Student: The target is a polymerase beta nucleotidyltransferase domain-containing protein from the Parcubacteria group: MEKKTKELTEKIIKEYSPEKIILFGSYAWGKPHKWSDIDLFIIKRSKKRRIERERDLRMKLFPAGVPLDILIYTPQEVKKRLDMEDFFINDIITKGKILYGK

The starting design is a 67-residue minibinder: SAEERANFRRARRLARPFARGPEALALFRRDYREQSAAYRRRGRPLSAEKFVPVFRETYREYRERQQ

Here is the predicted structure of the unmutated complex.
């Protein structure tokens, strides 16, 4: 699983050029099962709508070869959620495993 | 707890005018569970006043996918 996560991360960097990639959920802070999704939170500057960003990336990653859940937020969207005290997003940002970015 | 159940019911009432139907309810329940757990880890109760604005934004994003 670590090898697959690394491969996905490298492909996302190459094909999508995000600002940051964060692993969250069971593989980052939980107890993953064999069939657990890989949960990725991606920060990407973009003027596209969120669904368009998700579609764009999924097309570049097809086929992923594993169960994959992705969330793609702009920096402004992240700030908005943190300002609203969205503690789910806060946990991802503060406790997630940074796979790429600063 | 009785407080947590009351907060859930209040949040549900406040969200119903803009988020109706089985898909909206499923999203509401999932989002509420996730936020409630995150608040509990910080020792804070999740209030309807904190939750509903967050859920409204999540539901707006969901609706945009339907269009």

Where do they meet?

Tutor: The binder's second helix lies against target Phe87 and Phe88, with its Arg41 and Arg42 pairing with target Asp91. Its third helix covers target Met84 and presents Glu57 and Glu61 to the target's basic patch of Arg50, Lys80 and Arg81. All structures and effects on binding here are computed, with no experimental test.

Student: What do E34I and Y39F do together in the binder?

Tutor: They are predicted to be deleterious. Ile34 touches target Phe88 as the glutamate does, while Phe39 stays against target Phe87 but lacks the hydroxyl that hydrogen-bonds to the backbone of target Glu85. Either replacement could be responsible. The starting design remains the template, the best so far, on which the next variant is built.

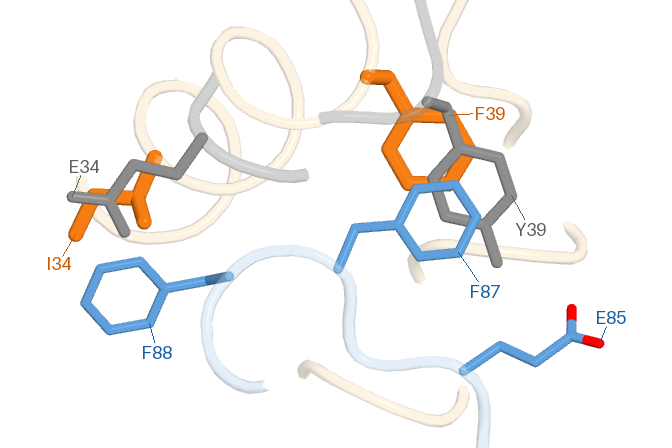
E34I and Y39F near target Glu85, Phe87 and Phe88, with old side chains gray, new ones orange and target residues blue. Only one of the repeated predictions is pictured each time, with dashes for its possible hydrogen bonds; the text goes by what most predictions agree on, which may be fewer bonds.

Student: And V54L, in the third helix?

Tutor: Predicted binding is stronger, and Leu54 enters the template. Like valine, it rests on target Met84 and Asp86, and its backbone now hydrogen-bonds to target Arg81. Binder Ala38 also reaches target Phe88. The longer hydrophobic side chain probably fits this surface better.

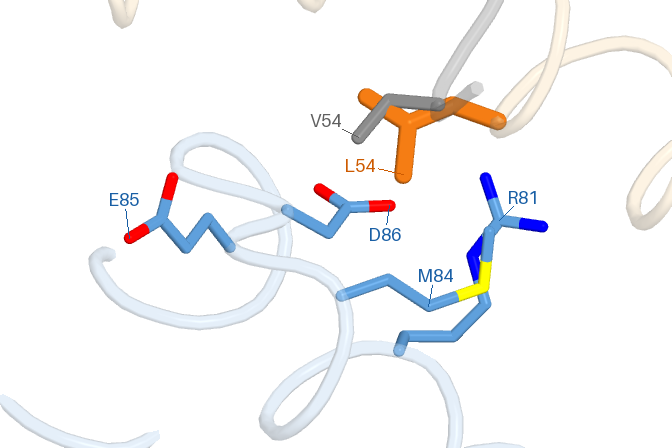
V54L beside target Arg81, Met84 and Asp86.

Student: What about Q35F with R42L?

Tutor: That variant is far less likely to bind, by the model, and cannot be placed reliably on the target. In the template, Gln35 hydrogen-bonds to target Asp86, and Arg42 engages target Phe87, Asn90 and Asp91. Nonpolar side chains cannot supply the polar bonds, which may explain the loss.

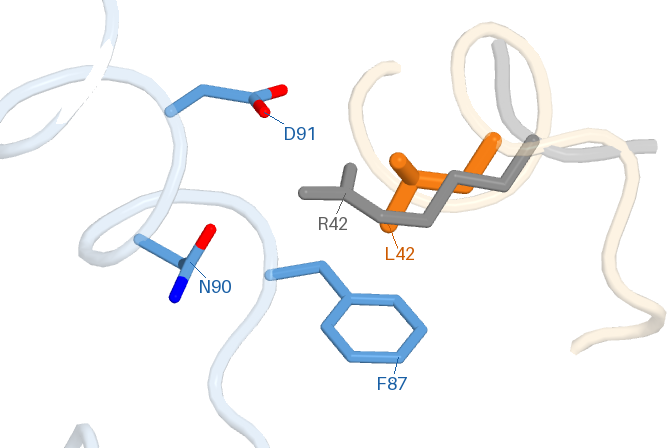
R42L laid onto the template's pose, near target Phe87, Asn90 and Asp91.

Student: How do A38G and K50Y fare?

Tutor: They give a large predicted loss, with no dependable bound arrangement. Glycine removes the methyl group lying against target Phe87 and Phe88 and tends to loosen helices. Tyrosine cannot keep the lysine's salt bridge to target Glu85. Either or both may matter.

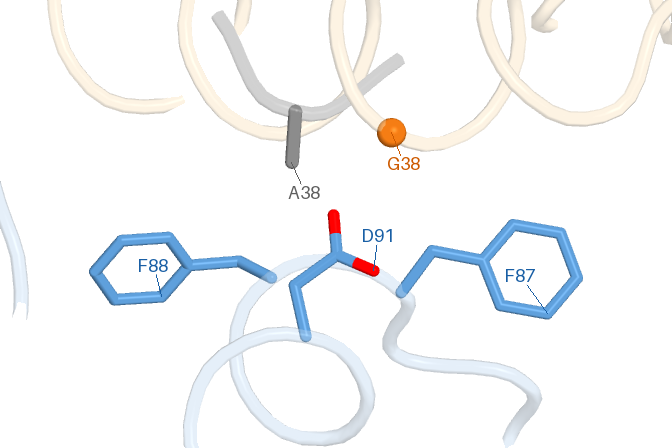
A38G beside target Phe87, Phe88 and Asp91.

Student: And R30W with E34L?

Tutor: Predicted binding is weaker. Binder Arg30 only grazes target Glu54 and Leu71, and tryptophan finds no lasting partner. Leu34 keeps the contact with target Phe88 and removes a negative charge near target Asp69, so the contacts don't readily explain the loss.

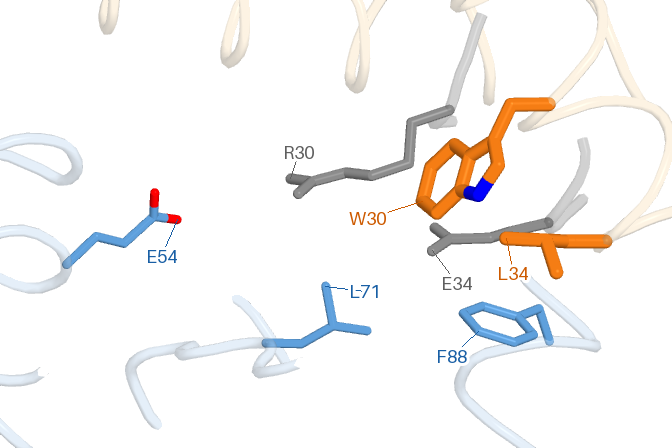
R30W and E34L near target Glu54, Leu71 and Phe88.

Student: What does F28L do?

Tutor: It is a predicted gain and is carried forward. Neither side chain at this second-helix position steadily touches the target. Elsewhere, binder Tyr39 and Lys50 lose their bonds to target Glu85, and binder Arg30 nears the like-charged target Arg50. None of this accounts for the gain.

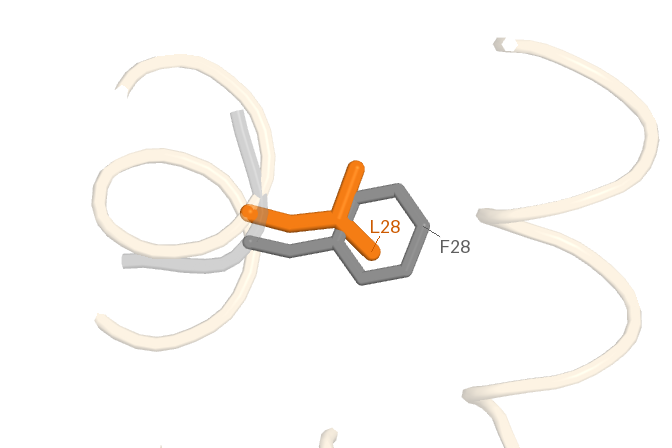
F28L, with no target residue close enough to draw.

Student: What about D31E and E34F?

Tutor: The pair is predicted to be beneficial, and both join the template. Unlike the shorter aspartate, Glu31 reaches target Arg81 for a salt bridge, though it sits near the acidic target Asp86. Phe34 extends the contact with target Phe88 to Phe24 and Leu71, a hydrophobic patch suited to a ring. Binder Arg30 also gains salt bridges to target Glu54 and Asp69. The credit cannot be divided from this variant.

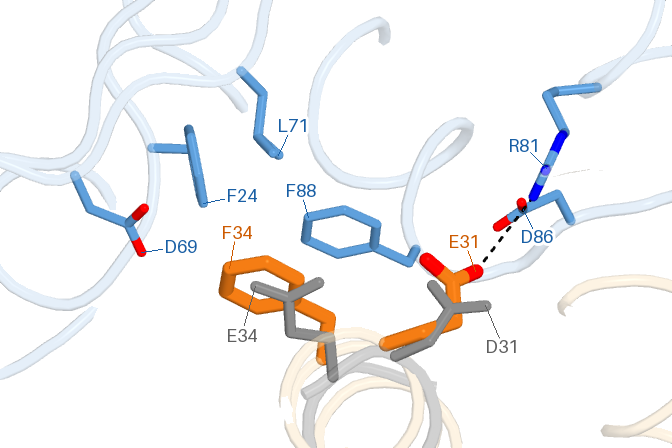
D31E and E34F among target Phe24, Leu71, Arg81, Asp86 and Phe88.

Student: And Y62N, in the third helix?

Tutor: It is predicted to be neutral, so Tyr62 stays. Asparagine keeps the contact with target Arg50 and the backbone hydrogen bond to target Ile51. It gives up the ring's packing against target Ile51 and Glu54 and the hydrogen bond to Glu54, which apparently contribute little.

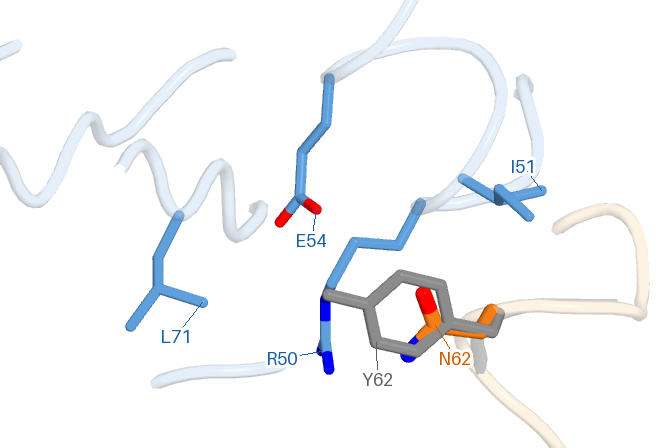
Y62N beside target Arg50, Ile51 and Glu54.

Student: How about R42K with L54V?

Tutor: By the model, this variant is less likely to bind. Lys42 retains the arginine's contacts with target Phe87 and Asp91 but approaches the positive target Lys95. Val54 only brushes the surface leucine covers, and binder Glu31 loses its salt bridge. Undoing V54L plausibly contributes, though the lysine may too.

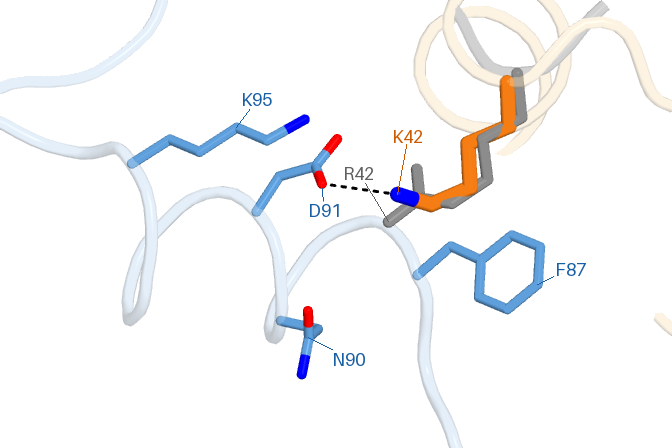
R42K near target Phe87, Asp91 and Lys95.

Student: And R42M alone?

Tutor: Predicted binding is much weaker. Methionine still lies against target Phe87 but has no charge to pair with target Asp91. That suggests the salt bridge matters here, and a long nonpolar chain is not enough.

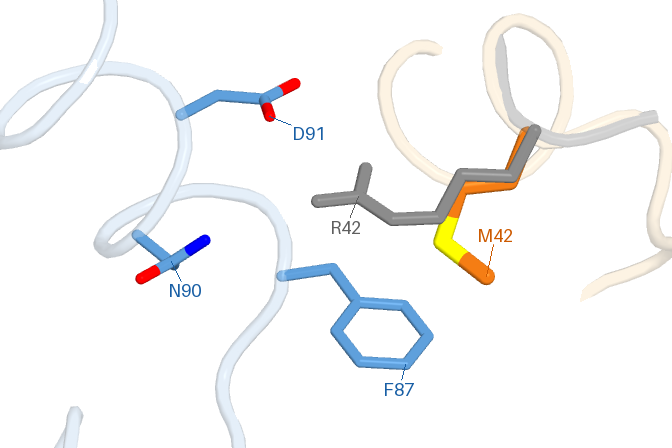
R42M beside target Phe87, Asn90 and Asp91.

Student: What does F34Y change?

Tutor: Predicted binding is about the same, and the template keeps Phe34. Tyrosine covers the same target Phe24, Leu71 and Phe88 and adds a hydrogen bond to target Asp69. That bond may only repay the cost of taking the hydroxyl out of water.

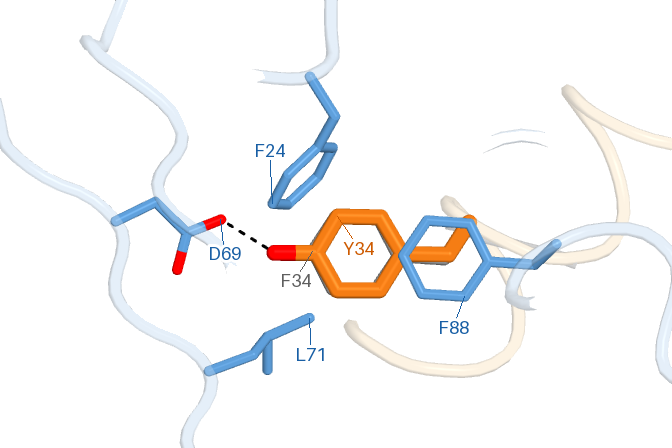
F34Y among target Phe24, Asp69, Leu71 and Phe88.

Student: What about R30N and R41N?

Tutor: Together they are predicted to be strongly deleterious. Binder Arg30 pairs with target Glu54 and Asp69, while binder Arg41 leans on target Trp29 and pairs with Asp91. Neither asparagine holds a steady contact, presumably for lack of reach and charge. Binder Phe34 also slips off target Leu71.

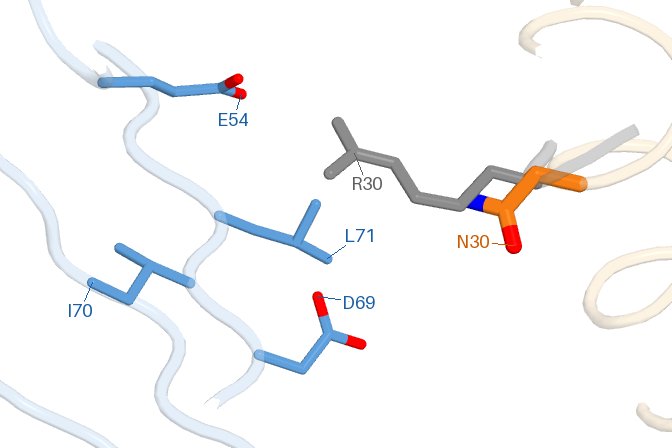
R30N near target Glu54, Asp69 and Leu71.

Student: And R42Y?

Tutor: It brings a large predicted loss. Tyrosine touches target Phe87 and even hydrogen-bonds to target Asp91, but the salt bridge is gone. As with methionine, an uncharged side chain seems a poor substitute.

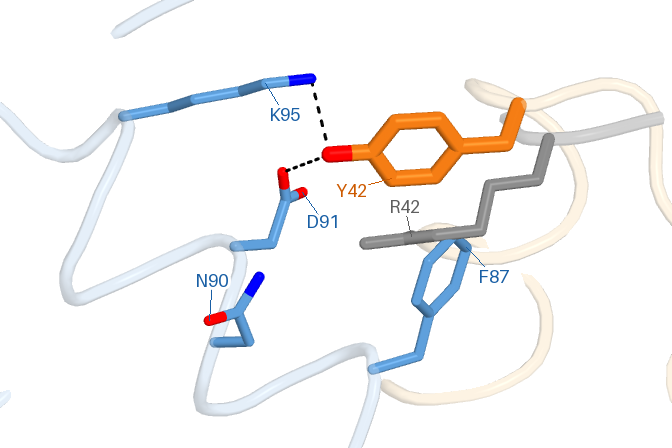
R42Y beside target Phe87, Asn90 and Asp91.

Student: How do T58Q and E64Y fare?

Tutor: Predicted binding is weaker. Gln58 trades the threonine's hydrogen bond to target Arg81 for bonds to target Arg50 and Tyr73. Binder position 64, in a loop, skims target Arg49 either way. Binder Glu57 gains salt bridges while binder Arg30 loses its link to target Asp69, so no clear cause emerges.

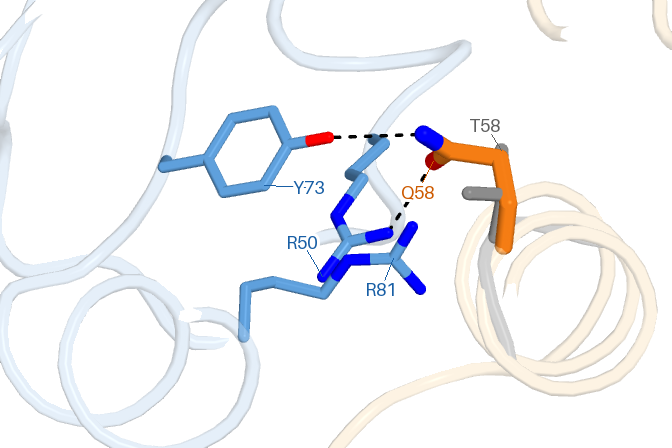
T58Q near target Arg50, Tyr73 and Arg81.

Student: What about L54D with E61R?

Tutor: The variant is much less likely to bind, by the model, and its placement is uncertain. Aspartate would put a negative charge where leucine meets target Met84 and Asp86. Arginine would face target Arg50 and Arg81, the glutamate's salt-bridge partners. Repulsion is plausible at both places.

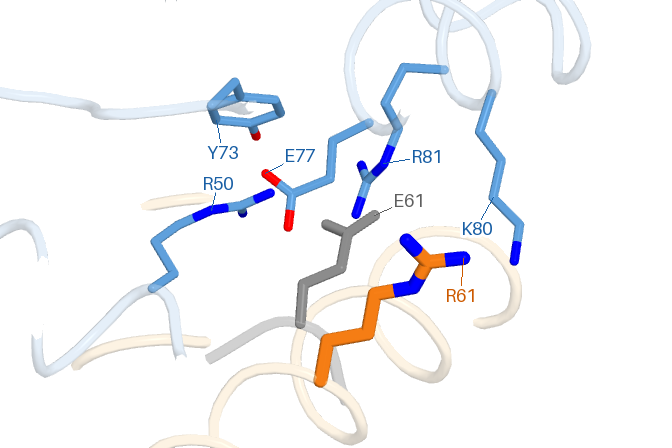
E61R laid onto the template's pose, near target Arg50, Glu77 and Arg81.

Student: And E57D?

Tutor: This replacement is predicted to be neutral, and Glu57 stays. Aspartate keeps the contacts with target Lys80 and Met84 and forms a salt bridge to target Arg81. Binder Glu61 meanwhile switches from target Arg50 and Arg81 to Lys80. The basic patch appears to accept different pairings.

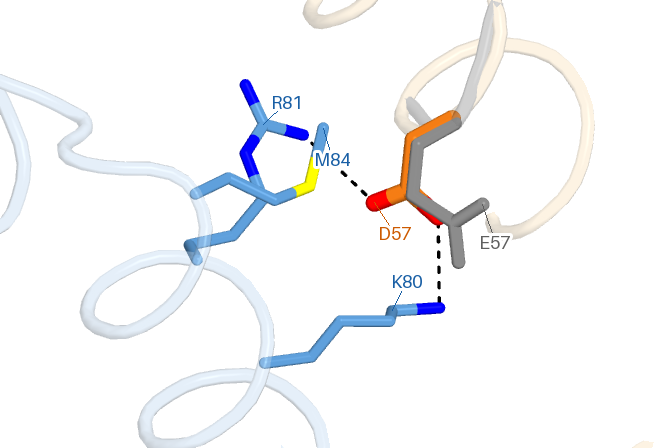
E57D beside target Lys80, Arg81 and Met84.

Student: What does F34I do?

Tutor: It is a large predicted loss. Isoleucine still touches target Phe88 but misses Phe24 and Leu71, and binder Arg41 leaves target Trp29. Since tyrosine is tolerated, the patch probably calls for the breadth of an aromatic ring.

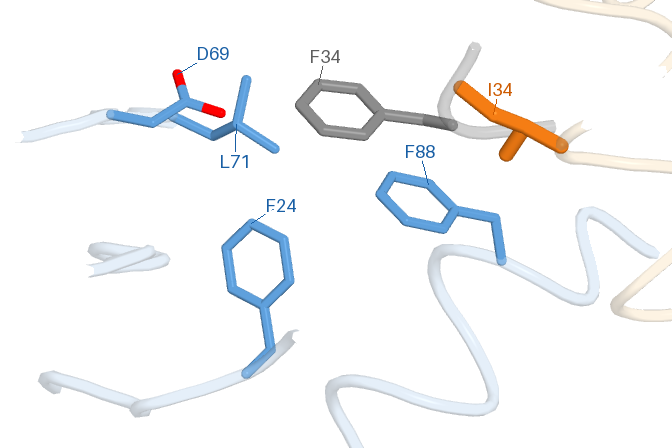
F34I among target Phe24, Leu71 and Phe88.

Student: And L54R?

Tutor: Predicted binding is far weaker, with no trustworthy placement. Leucine's seat on target Met84 and Asp86 is near target Arg81, so arginine may be both too long and repelled. With the aspartate variant, this suggests that charge suits the position poorly.

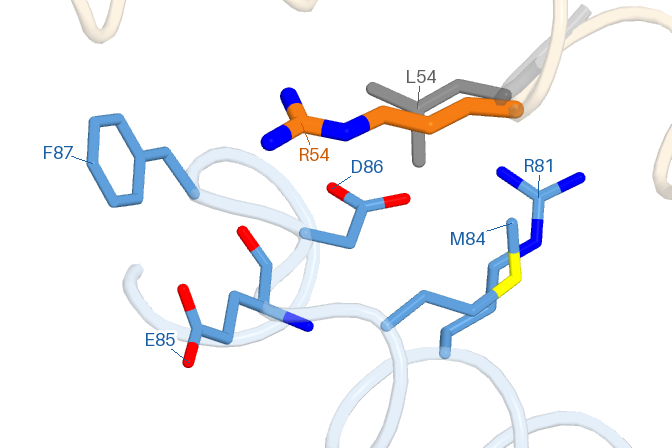
L54R laid onto the template's pose, near target Arg81, Met84 and Asp86.

Student: Which design is best overall?

Tutor: The template carrying F28L, D31E, E34F and V54L, which by the model is far more likely to bind than the start and has a confidently predicted interface: SAEERANFRRARRLARPFARGPEALALLRREYRFQSAAYRRRGRPLSAEKFVPLFRETYREYRERQQ

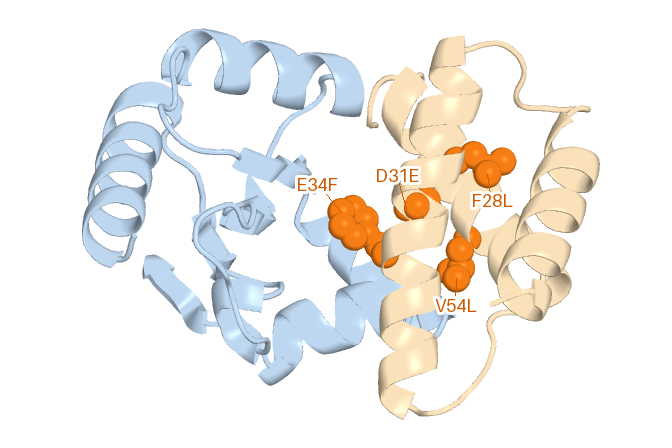
The final complex, with the target pale blue, the binder pale orange and side chains that differ from the start as orange spheres.

Student: So what does this target want from a binder?

Tutor: The predictions favor an aromatic ring at binder position 34, spanning target Phe24, Leu71 and Phe88, leucine at 54 against target Met84, and arginine at 42 to pair with target Asp91. Single replacements support each of these.

Paired replacements argue less directly for keeping binder Arg30 and Arg41 opposite the target's acids, Glu61 opposite its basic patch, Ala38 against its phenylalanines, and the hydrogen bonds of binder Gln35 and Thr58. Binder position 57 accepts either acid, and 62 accepts tyrosine or asparagine.

The predictions disfavor an uncharged side chain at 42, a charged one at 54, and isoleucine in place of the ring at 34.